# Minibinder interface with a myxococcal TIGR02266 family protein

The target is a TIGR02266 family protein from Myxococcia, or possibly one domain of it. Its binding site spans an exposed strand edge and neighbouring loops.

Target sequence: MTENPRDRRRHRRVPFDRPCWCEGDRLTLYVHFANAAEGGAFLRTAITLDVGQRARLAWYSPEIGDEVVAEVEVVWRAESPAAGRPRGMGLRFLSFEKNGDRFLDVLRRVEPTLEDPS

Starting 65-residue binder: QKYFFARLNIGGKTLAIDYDDEKDDKMIDAVLDFLRKNGISKEFLEELKKYLDSEIFDRLIKRLQ

Predicted complex (target, then binder):
């Protein structure tokens, strides 16, 4: 059983500032990620889908040299900026249409170590 | 400066905006320009409200009064 709150949190979020196409019901966006994790991502945008709606994300990964494509679901919306958090929408990955395994490898490389002084 | 684009289809009308940064005033100006050119309908605004950040929507409405 994996309903422990720590299990949802164990997909650590890393800074991930990349442009992304997001296509959902009646809405097409080209916006930037703010962060990403193995289980989801946050997109900075003043225009969002509603919680529970699905969308298709597509973005280019320089590390892969190719596109990553995922189906997502909106899980929360962040309205009005708060300290350290832009407005936008939090998404969970439902499945990867293209390059999912390679994307997860890229994310693991982004995480800094505490012992890296460079 | 980061490029942003949004296209929203409501009731047979298409709102399409793009801008070079994340400044709220530029987004609001673009939406106002669209509304002034295409006619302001209460039905369109009600649907737009469902997609747009509530603070930005309130500022948009104040600028229309």
């Amino acid at each position: 059983m994996t309903e422990n709150p720590r299990d949802r949190r164990r997909h650590r979020r890393v800074p991930f500032d990349r442009p992304c196409w997001c296509e959902g019901d009646r809405l097409t966006l080209y916006v930037h990620f703010a962060n990403a994790a193995e289980g989801g991502a946050f997109l900075r945008t003043a225009i969002t889908l509603d919680v529970g709606q699905r969308a298709r994300l597509a973005w280019y990964s320089p590390e892969i040299g190719d596109e990553v494509v995922a189906e997502v679901e909106v899980v929360w919306r962040a309205e009005s900026p708060a300290a350290g958090r832009p407005r936008g929408m939090g998404l969970r990955f439902l499945s990867f249409e293209k390059n999912g395994d390679r994307f997860l490898d890229v994310l693991r490389r982004v995480e800094p170590t505490l012992e890296d002084p460079s | 400066q980061k490029y942003f684009f949004a296209r929203l289809n409501i009731g047979g009308k298409t709102l399409a905006i793009d801008y070079d940064d994340e400044k709220d005033d530029k987004m609001i100006d673009a939406v106002l320009d669209f509304l002034r050119k295409n006619g302001i309908s209460k039905e369109f605004l009600e649907e737009l409200k469902k997609y747009l950040d509530s603070e930005i929507f309130d500022r948009l409405i104040k600028r229309l009064q």

All structures, gains, losses and neutral effects here are computational estimates, not measurements. Each mutant is made from and compared with the working design, the best so far. Residues belong to the binder unless marked as the target's.

## The paired strand and adjoining loops

Phe4→Trp/Asn9→Tyr/Glu22→Gln is predicted to bind far worse, with no reliable placement on the target. In the working design, Phe4 lies against target Val31 and His32, Asn9 forms a backbone hydrogen bond with target Arg26, and Glu22 has no steady partner. Two bulkier rings may crowd the paired strand.

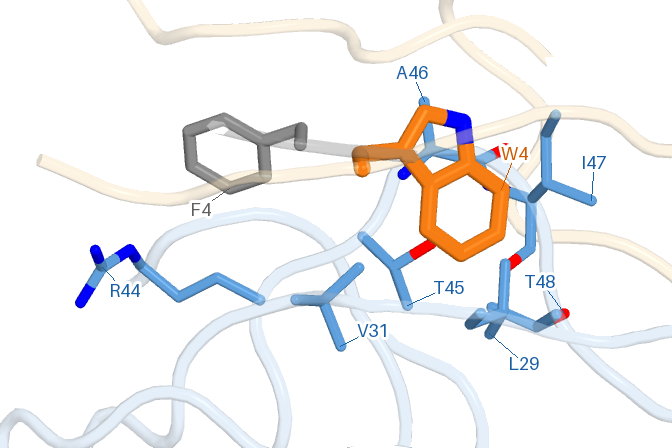
Phe4→Trp overlaid on the earlier pose near target Val31 and Arg44, with the old side chain gray, the new one orange and target residues blue. The close-ups each come from a single predicted structure, whose polar contacts are dashed; the description keeps to bonds found in a majority of the models.

Lys2→Glu/Phe5→Leu/Ala6→Glu/Glu55→Tyr gives a large predicted loss and an uncertain pose. Lys2 and Glu55 give up the charges that pair with target Asp17 and Arg87, and Phe5 loses the ring resting on target Trp21. Glu6 may also fit poorly where alanine just grazes target Leu29 and Ile47.

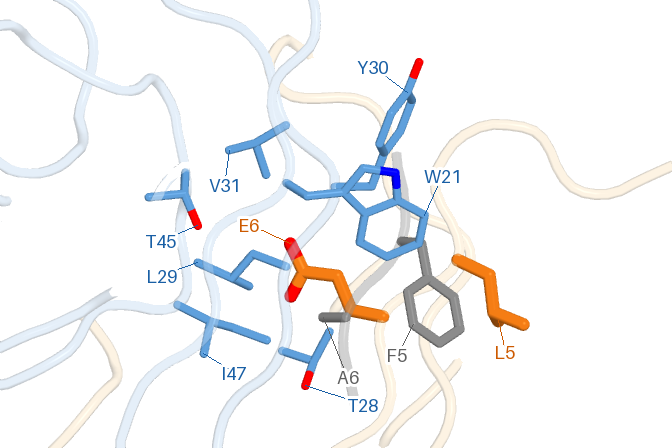
Phe5→Leu/Ala6→Glu overlaid on the earlier pose near target Trp21, Leu29 and Ile47.

With Lys2→Asp/Lys50→Glu/Asp53→His, the modelled interface deteriorates sharply and its geometry becomes unclear. Position 2 again turns acidic beside target Asp17, as does position 50, whose backbone bonds to target Arg77. Asp53 normally ties together three target residues, hydrogen bonding to the backbones of Ala46 and Ser80 and forming a salt bridge with Arg87. Histidine lacks the negative charge for that bridge.

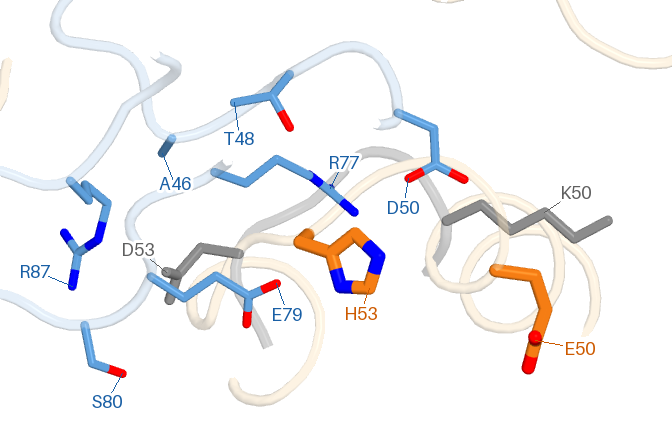
Asp53→His/Lys50→Glu overlaid on the earlier pose near target Asp50, Arg77 and Arg87.

Phe4→Ile/Leu8→Ser/Glu47→Arg/Asp53→Pro is predicted to bind much more weakly, without a dependable pose. Ile4 and Ser8 offer less surface for packing against the target strand, and Arg47 brings positive charge near target Arg26. Proline has neither Asp53's charge nor a backbone NH, so it may disturb that loop's bonding.

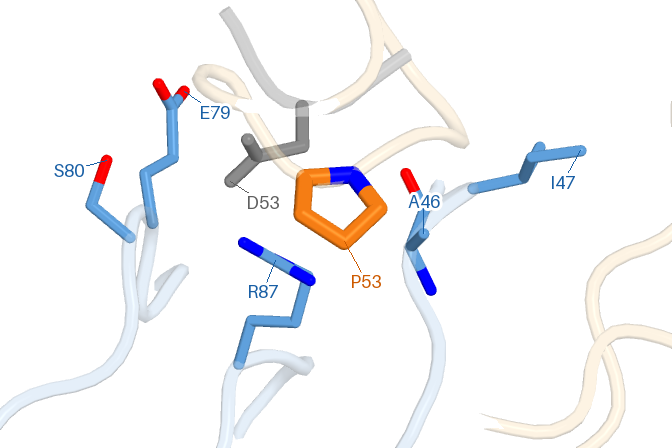
Asp53→Pro overlaid on the earlier pose near target Ala46, Ser80 and Arg87.

Lys2→Glu/Phe5→Tyr/Ile17→Thr/Ile56→Leu brings a steep predicted loss, and the binder's position is unresolved. Besides reversing Lys2's charge, it adds a hydroxyl to the ring on target Trp21 and reshapes Ile56's contact with target Arg87. Polar threonine is probably a poorer partner than Ile17 for the hydrophobic target Ile47.

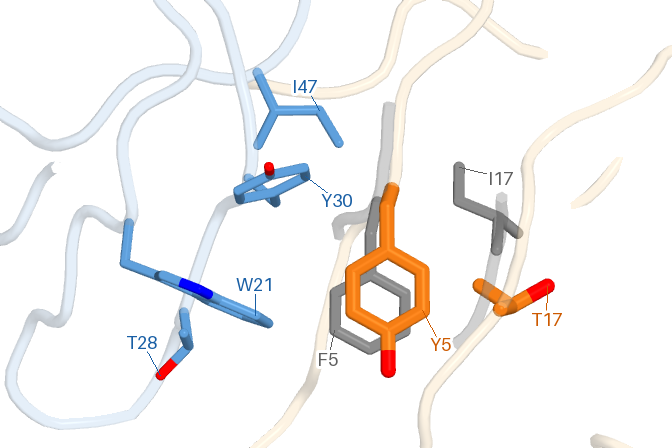
Phe5→Tyr/Ile17→Thr with target Trp21, Tyr30 and Ile47.

For Leu8→Tyr/Glu47→Trp/Asp53→Trp/Ser54→Thr, predicted binding is far worse and no trustworthy complex emerges. Three large rings arrive at once, one replacing Leu8 against target Arg26 and Leu27, and another displacing the Asp53 carboxylate. Threonine keeps the hydroxyl that Ser54 offers target Glu79, so crowding or the lost charge seems likelier to matter.

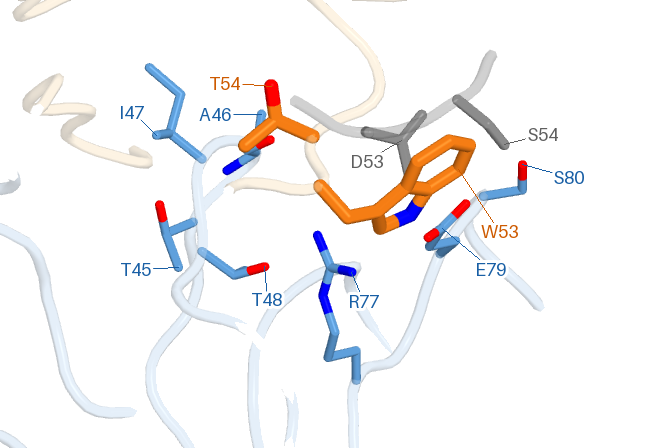
Asp53→Trp/Ser54→Thr overlaid on the earlier pose near target Ala46, Glu79 and Ser80.

Tyr3→Met/Phe5→Tyr/Glu55→Lys is predicted to bind much worse. Met3 drops Tyr3's packing on target Tyr30, although Tyr5 now touches that ring and retains its predecessor's contacts. Lys55 cannot keep the salt bridge to target Arg87, and Asp53 and Ile56 stop packing against that arginine. The damage therefore appears to lie around positions 3 and 55.

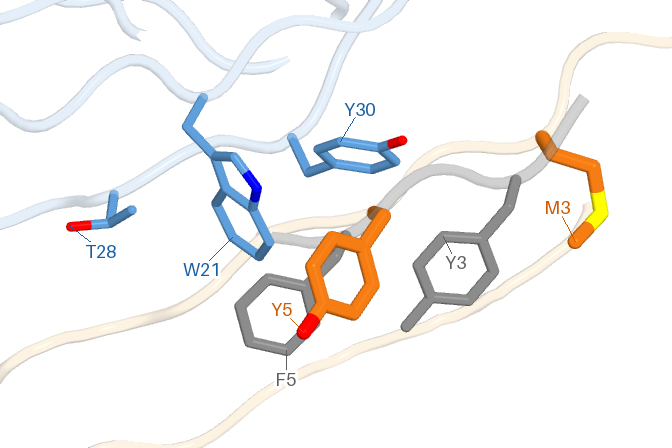
Phe5→Tyr/Tyr3→Met with target Trp21 and Tyr30.

Phe5→Ala/Arg7→Val/Asp53→Met/Glu55→Ile causes a large predicted loss, leaving the docking in doubt. It removes the ring on target Trp21, shortens the side chain on target Thr28 and neutralizes two acids paired with target Arg87. Hydrophobic replacements are unlikely to satisfy that arginine.

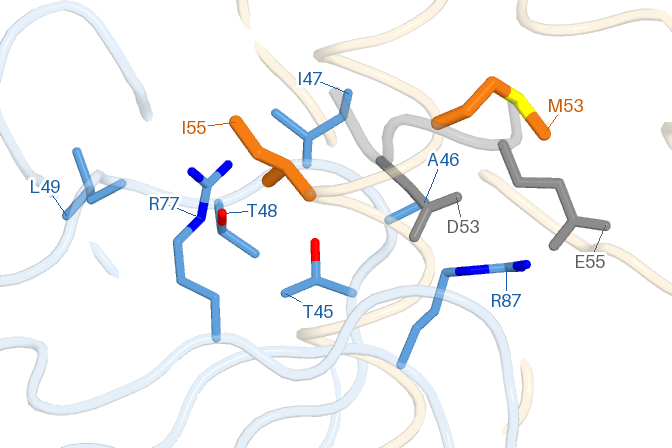
Asp53→Met/Glu55→Ile overlaid on the earlier pose near target Ala46 and Arg87.

## Around target Arg44 and Ile47

Phe4→Tyr/Asp21→Glu/Lys50→Arg is predicted to bind more tightly. Tyr4 keeps the packing on target Val31 and His32 and adds a hydrogen bond to target Arg44. Asp21 has no steady partner, whereas the longer Glu21 forms a salt bridge with the same arginine. Arg50 preserves the backbone bond to target Arg77 and pairs with target Asp50, despite nearing the like-charged target Arg26.

These additions plausibly outweigh the lost contacts of Glu55 and Ile56 with target Arg87, though none is tested alone. All three replacements enter the working design.

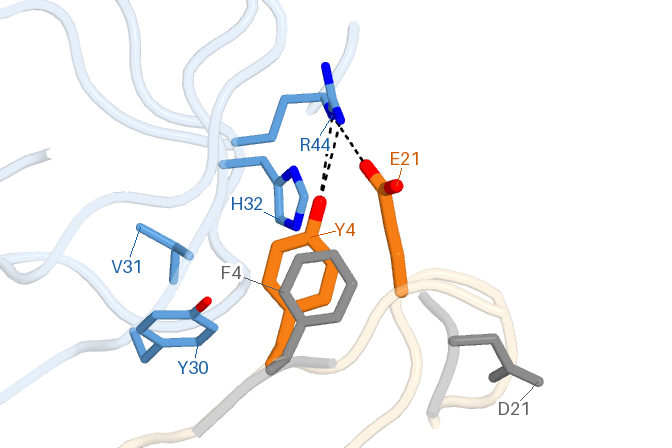
Phe4→Tyr/Asp21→Glu with target Val31, His32 and Arg44.

Under Tyr4→Phe/Ala6→Ser/Ile56→Val, the modelled interface deteriorates severely and no clear pose remains. The hydroxyl bonded to target Arg44 goes, but the starting design docks with Phe4, so this is an incomplete explanation. Ala6 and Ile56 only brush the target, and their contacts do not account for so large a change.

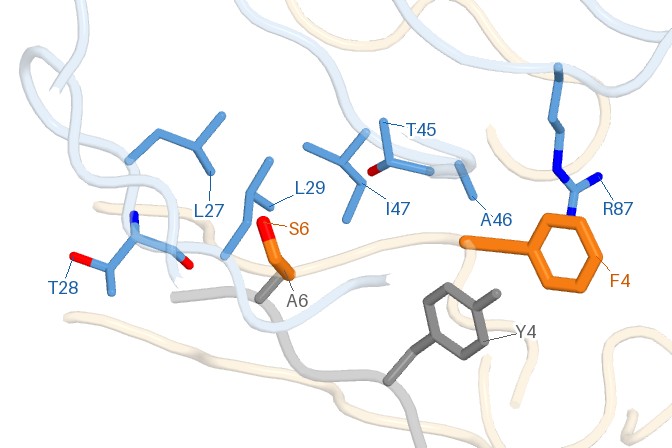
Tyr4→Phe/Ala6→Ser overlaid on the earlier pose near target Leu29, Thr45 and Ile47.

Gln1→Asn/Leu8→Met/Met27→Ile/Tyr51→His yields a predicted gain. His51 retains tyrosine's packing on target Leu27 and its backbone pairing with target Thr48, and adds another hydrogen bond to that backbone. Flexible Met8 keeps target Leu27 but exchanges target Arg26 for Ile47, a more hydrophobic partner. Ile27 holds target Ile47 while releasing target Ala46, and position 1 stays free.

Elsewhere, Tyr3 gains a backbone hydrogen bond to target His32, and Tyr4 now packs on target Arg44 and bonds to its backbone. Credit cannot be divided among the four replacements, which are all carried forward.

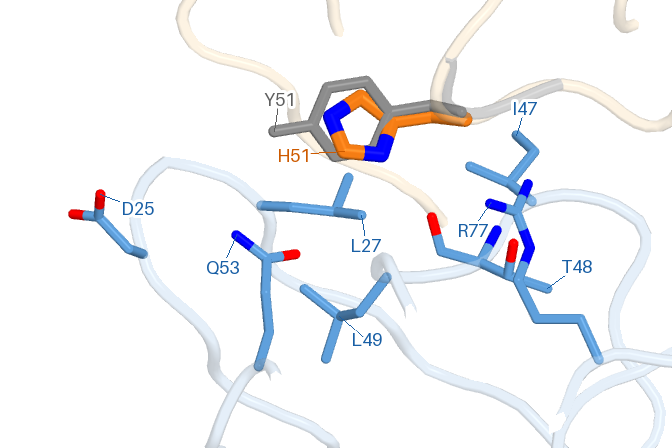
Tyr51→His with target Leu27, Ile47 and Thr48.

## The helix 2–3 junction and the strand edge

Tyr19→Glu/Asp53→Asn/Glu55→Leu is predicted to bind far more weakly, with no convincing placement. Asparagine nearly matches Asp53's shape but cannot form its salt bridge to target Arg87. Glu19 also puts a charge where tyrosine covers target Ile47, and Leu55 alters the contact with target Ser80, so the cause stays ambiguous.

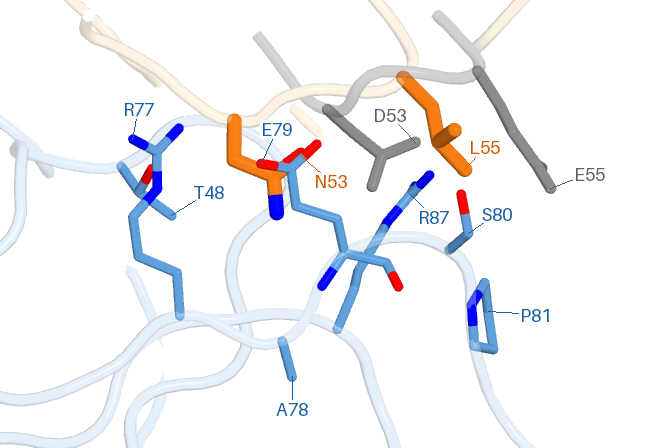
Asp53→Asn/Glu55→Leu overlaid on the earlier pose near target Glu79, Ser80 and Arg87.

Phe5→Tyr/His51→Arg/Arg59→Glu leaves predicted binding essentially unchanged, and the working design stays. Tyr5 reproduces phenylalanine's contacts, suggesting that it is not the main problem in the earlier mutants containing it. Arg51 trades histidine's extra bond to target Thr48 for a salt bridge and hydrogen bond with target Asp25, but approaches target Arg26. These effects may cancel. Tyr4 loses its packing on target Arg44, and position 59 has no steady contact either way.

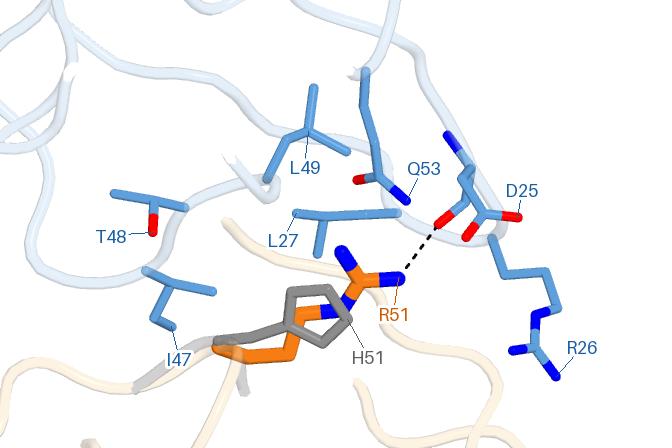
His51→Arg with target Asp25, Arg26, Leu27 and Thr48.

With Tyr3→Leu/Ile17→Leu/Arg50→Tyr/Glu55→His, the predicted loss is large and the binding mode uncertain. Leu3 removes the ring lying on target Tyr30, and Tyr50 cannot form a salt bridge with target Asp50. These look more consequential than the changes at Ile17, which skims target Ile47, and Glu55, which rests on target Ser80.

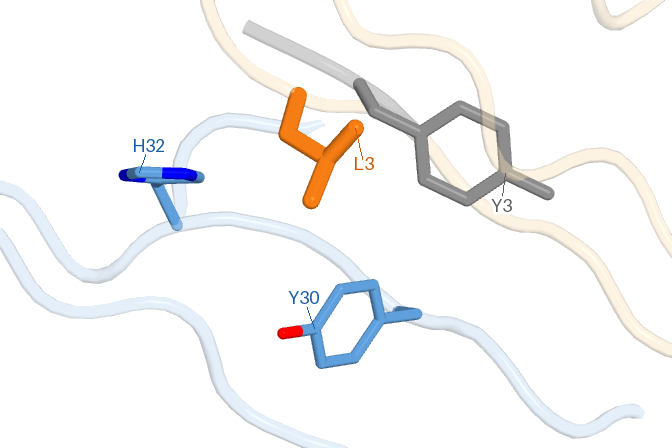
Tyr3→Leu with target Tyr30 and His32.

Met8→Asp/His51→Thr/Glu55→Thr is predicted to bind far worse. Short, charged Asp8 loses target Ile47 and scarcely reaches target Leu27, while Thr55 largely lets go of target Ser80. Thr51 still pairs with target Thr48 and adds packing on target Leu49. Along the strand, Tyr3 loses its contacts and Tyr4 shifts from target His32 toward Thr45 and Ala46. Poorer hydrophobic packing at position 8 may underlie this rearrangement.

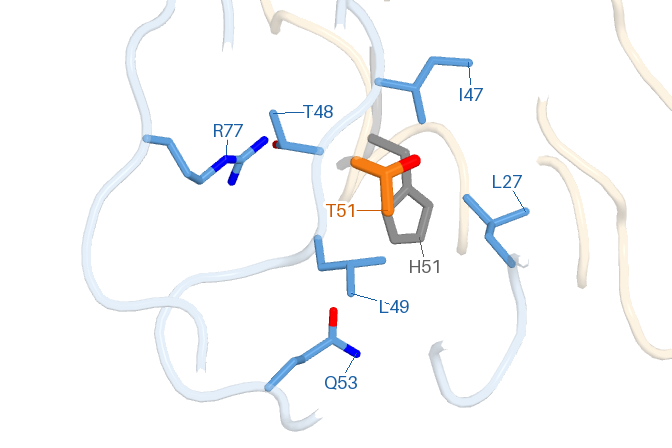
His51→Thr with target Leu27, Thr48 and Leu49.

Arg7→Ala/His51→Glu/Asp53→Ile/Glu55→Trp makes the modelled interface deteriorate greatly, and the pose cannot be trusted. Ala7 offers target Thr28 little to pack against, Glu51 places a charge by target Leu27, and Trp55 adds bulk near target Ser80. Ile53 again removes the carboxylate facing target Arg87.

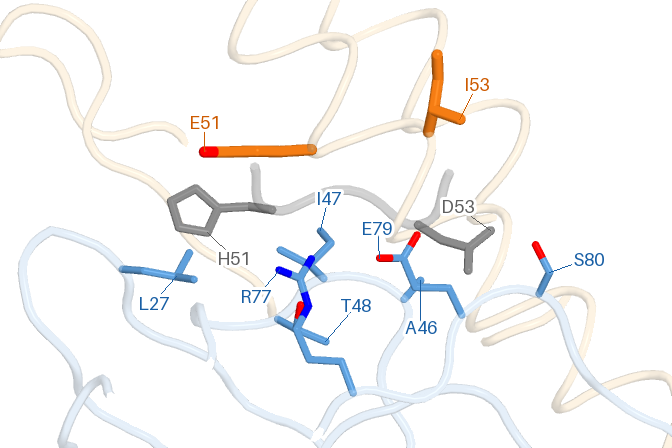
His51→Glu/Asp53→Ile overlaid on the earlier pose near target Leu27, Ala46 and Thr48.

## The complete interface

The best design carries Gln1→Asn/Phe4→Tyr/Leu8→Met/Asp21→Glu/Met27→Ile/Lys50→Arg/Tyr51→His. It is predicted to bind far better than the start, with a confidently modelled interface.

Final sequence: NKYYFARMNIGGKTLAIDYDEEKDDKIIDAVLDFLRKNGISKEFLEELKRHLDSEIFDRLIKRLQ

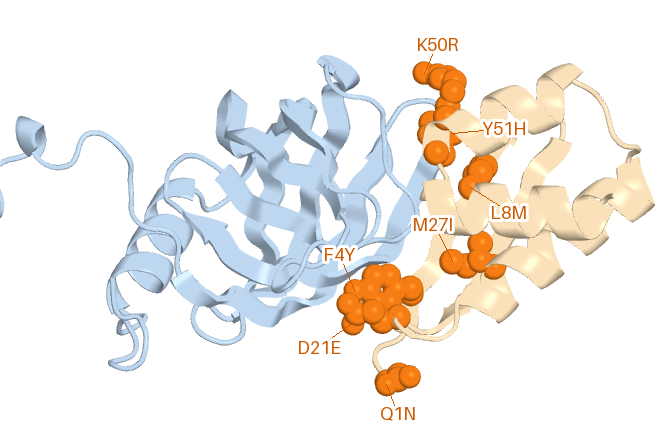
The final complex, with the target pale blue, the binder pale orange and side chains that differ from the start as orange spheres.

The predictions favor a binder strand whose residues 5, 7 and 9 pair with the backbones of target Tyr30, Thr28 and Arg26. Aromatic rings suit positions 3 to 5: Tyr3 on target Tyr30, Tyr4 reaching target Arg44, and Phe or Tyr on target Trp21. Target Ile47 favors hydrophobic cover from Met8, Tyr19, Ile27 and Leu52, while His or Arg at position 51 suits the region by target Leu27 and Thr48.

Around this core, the models favor complementary charges: Lys2 for target Asp17, Glu21 for target Arg44, Arg50 for target Asp50, and Asp24 and Asp53 for target Arg87. They argue against acids at position 2, small polar residues at position 8, loss of the strand's rings and replacement of Asp53. Every mutant with such a change shows a large predicted loss, although each also carries other replacements.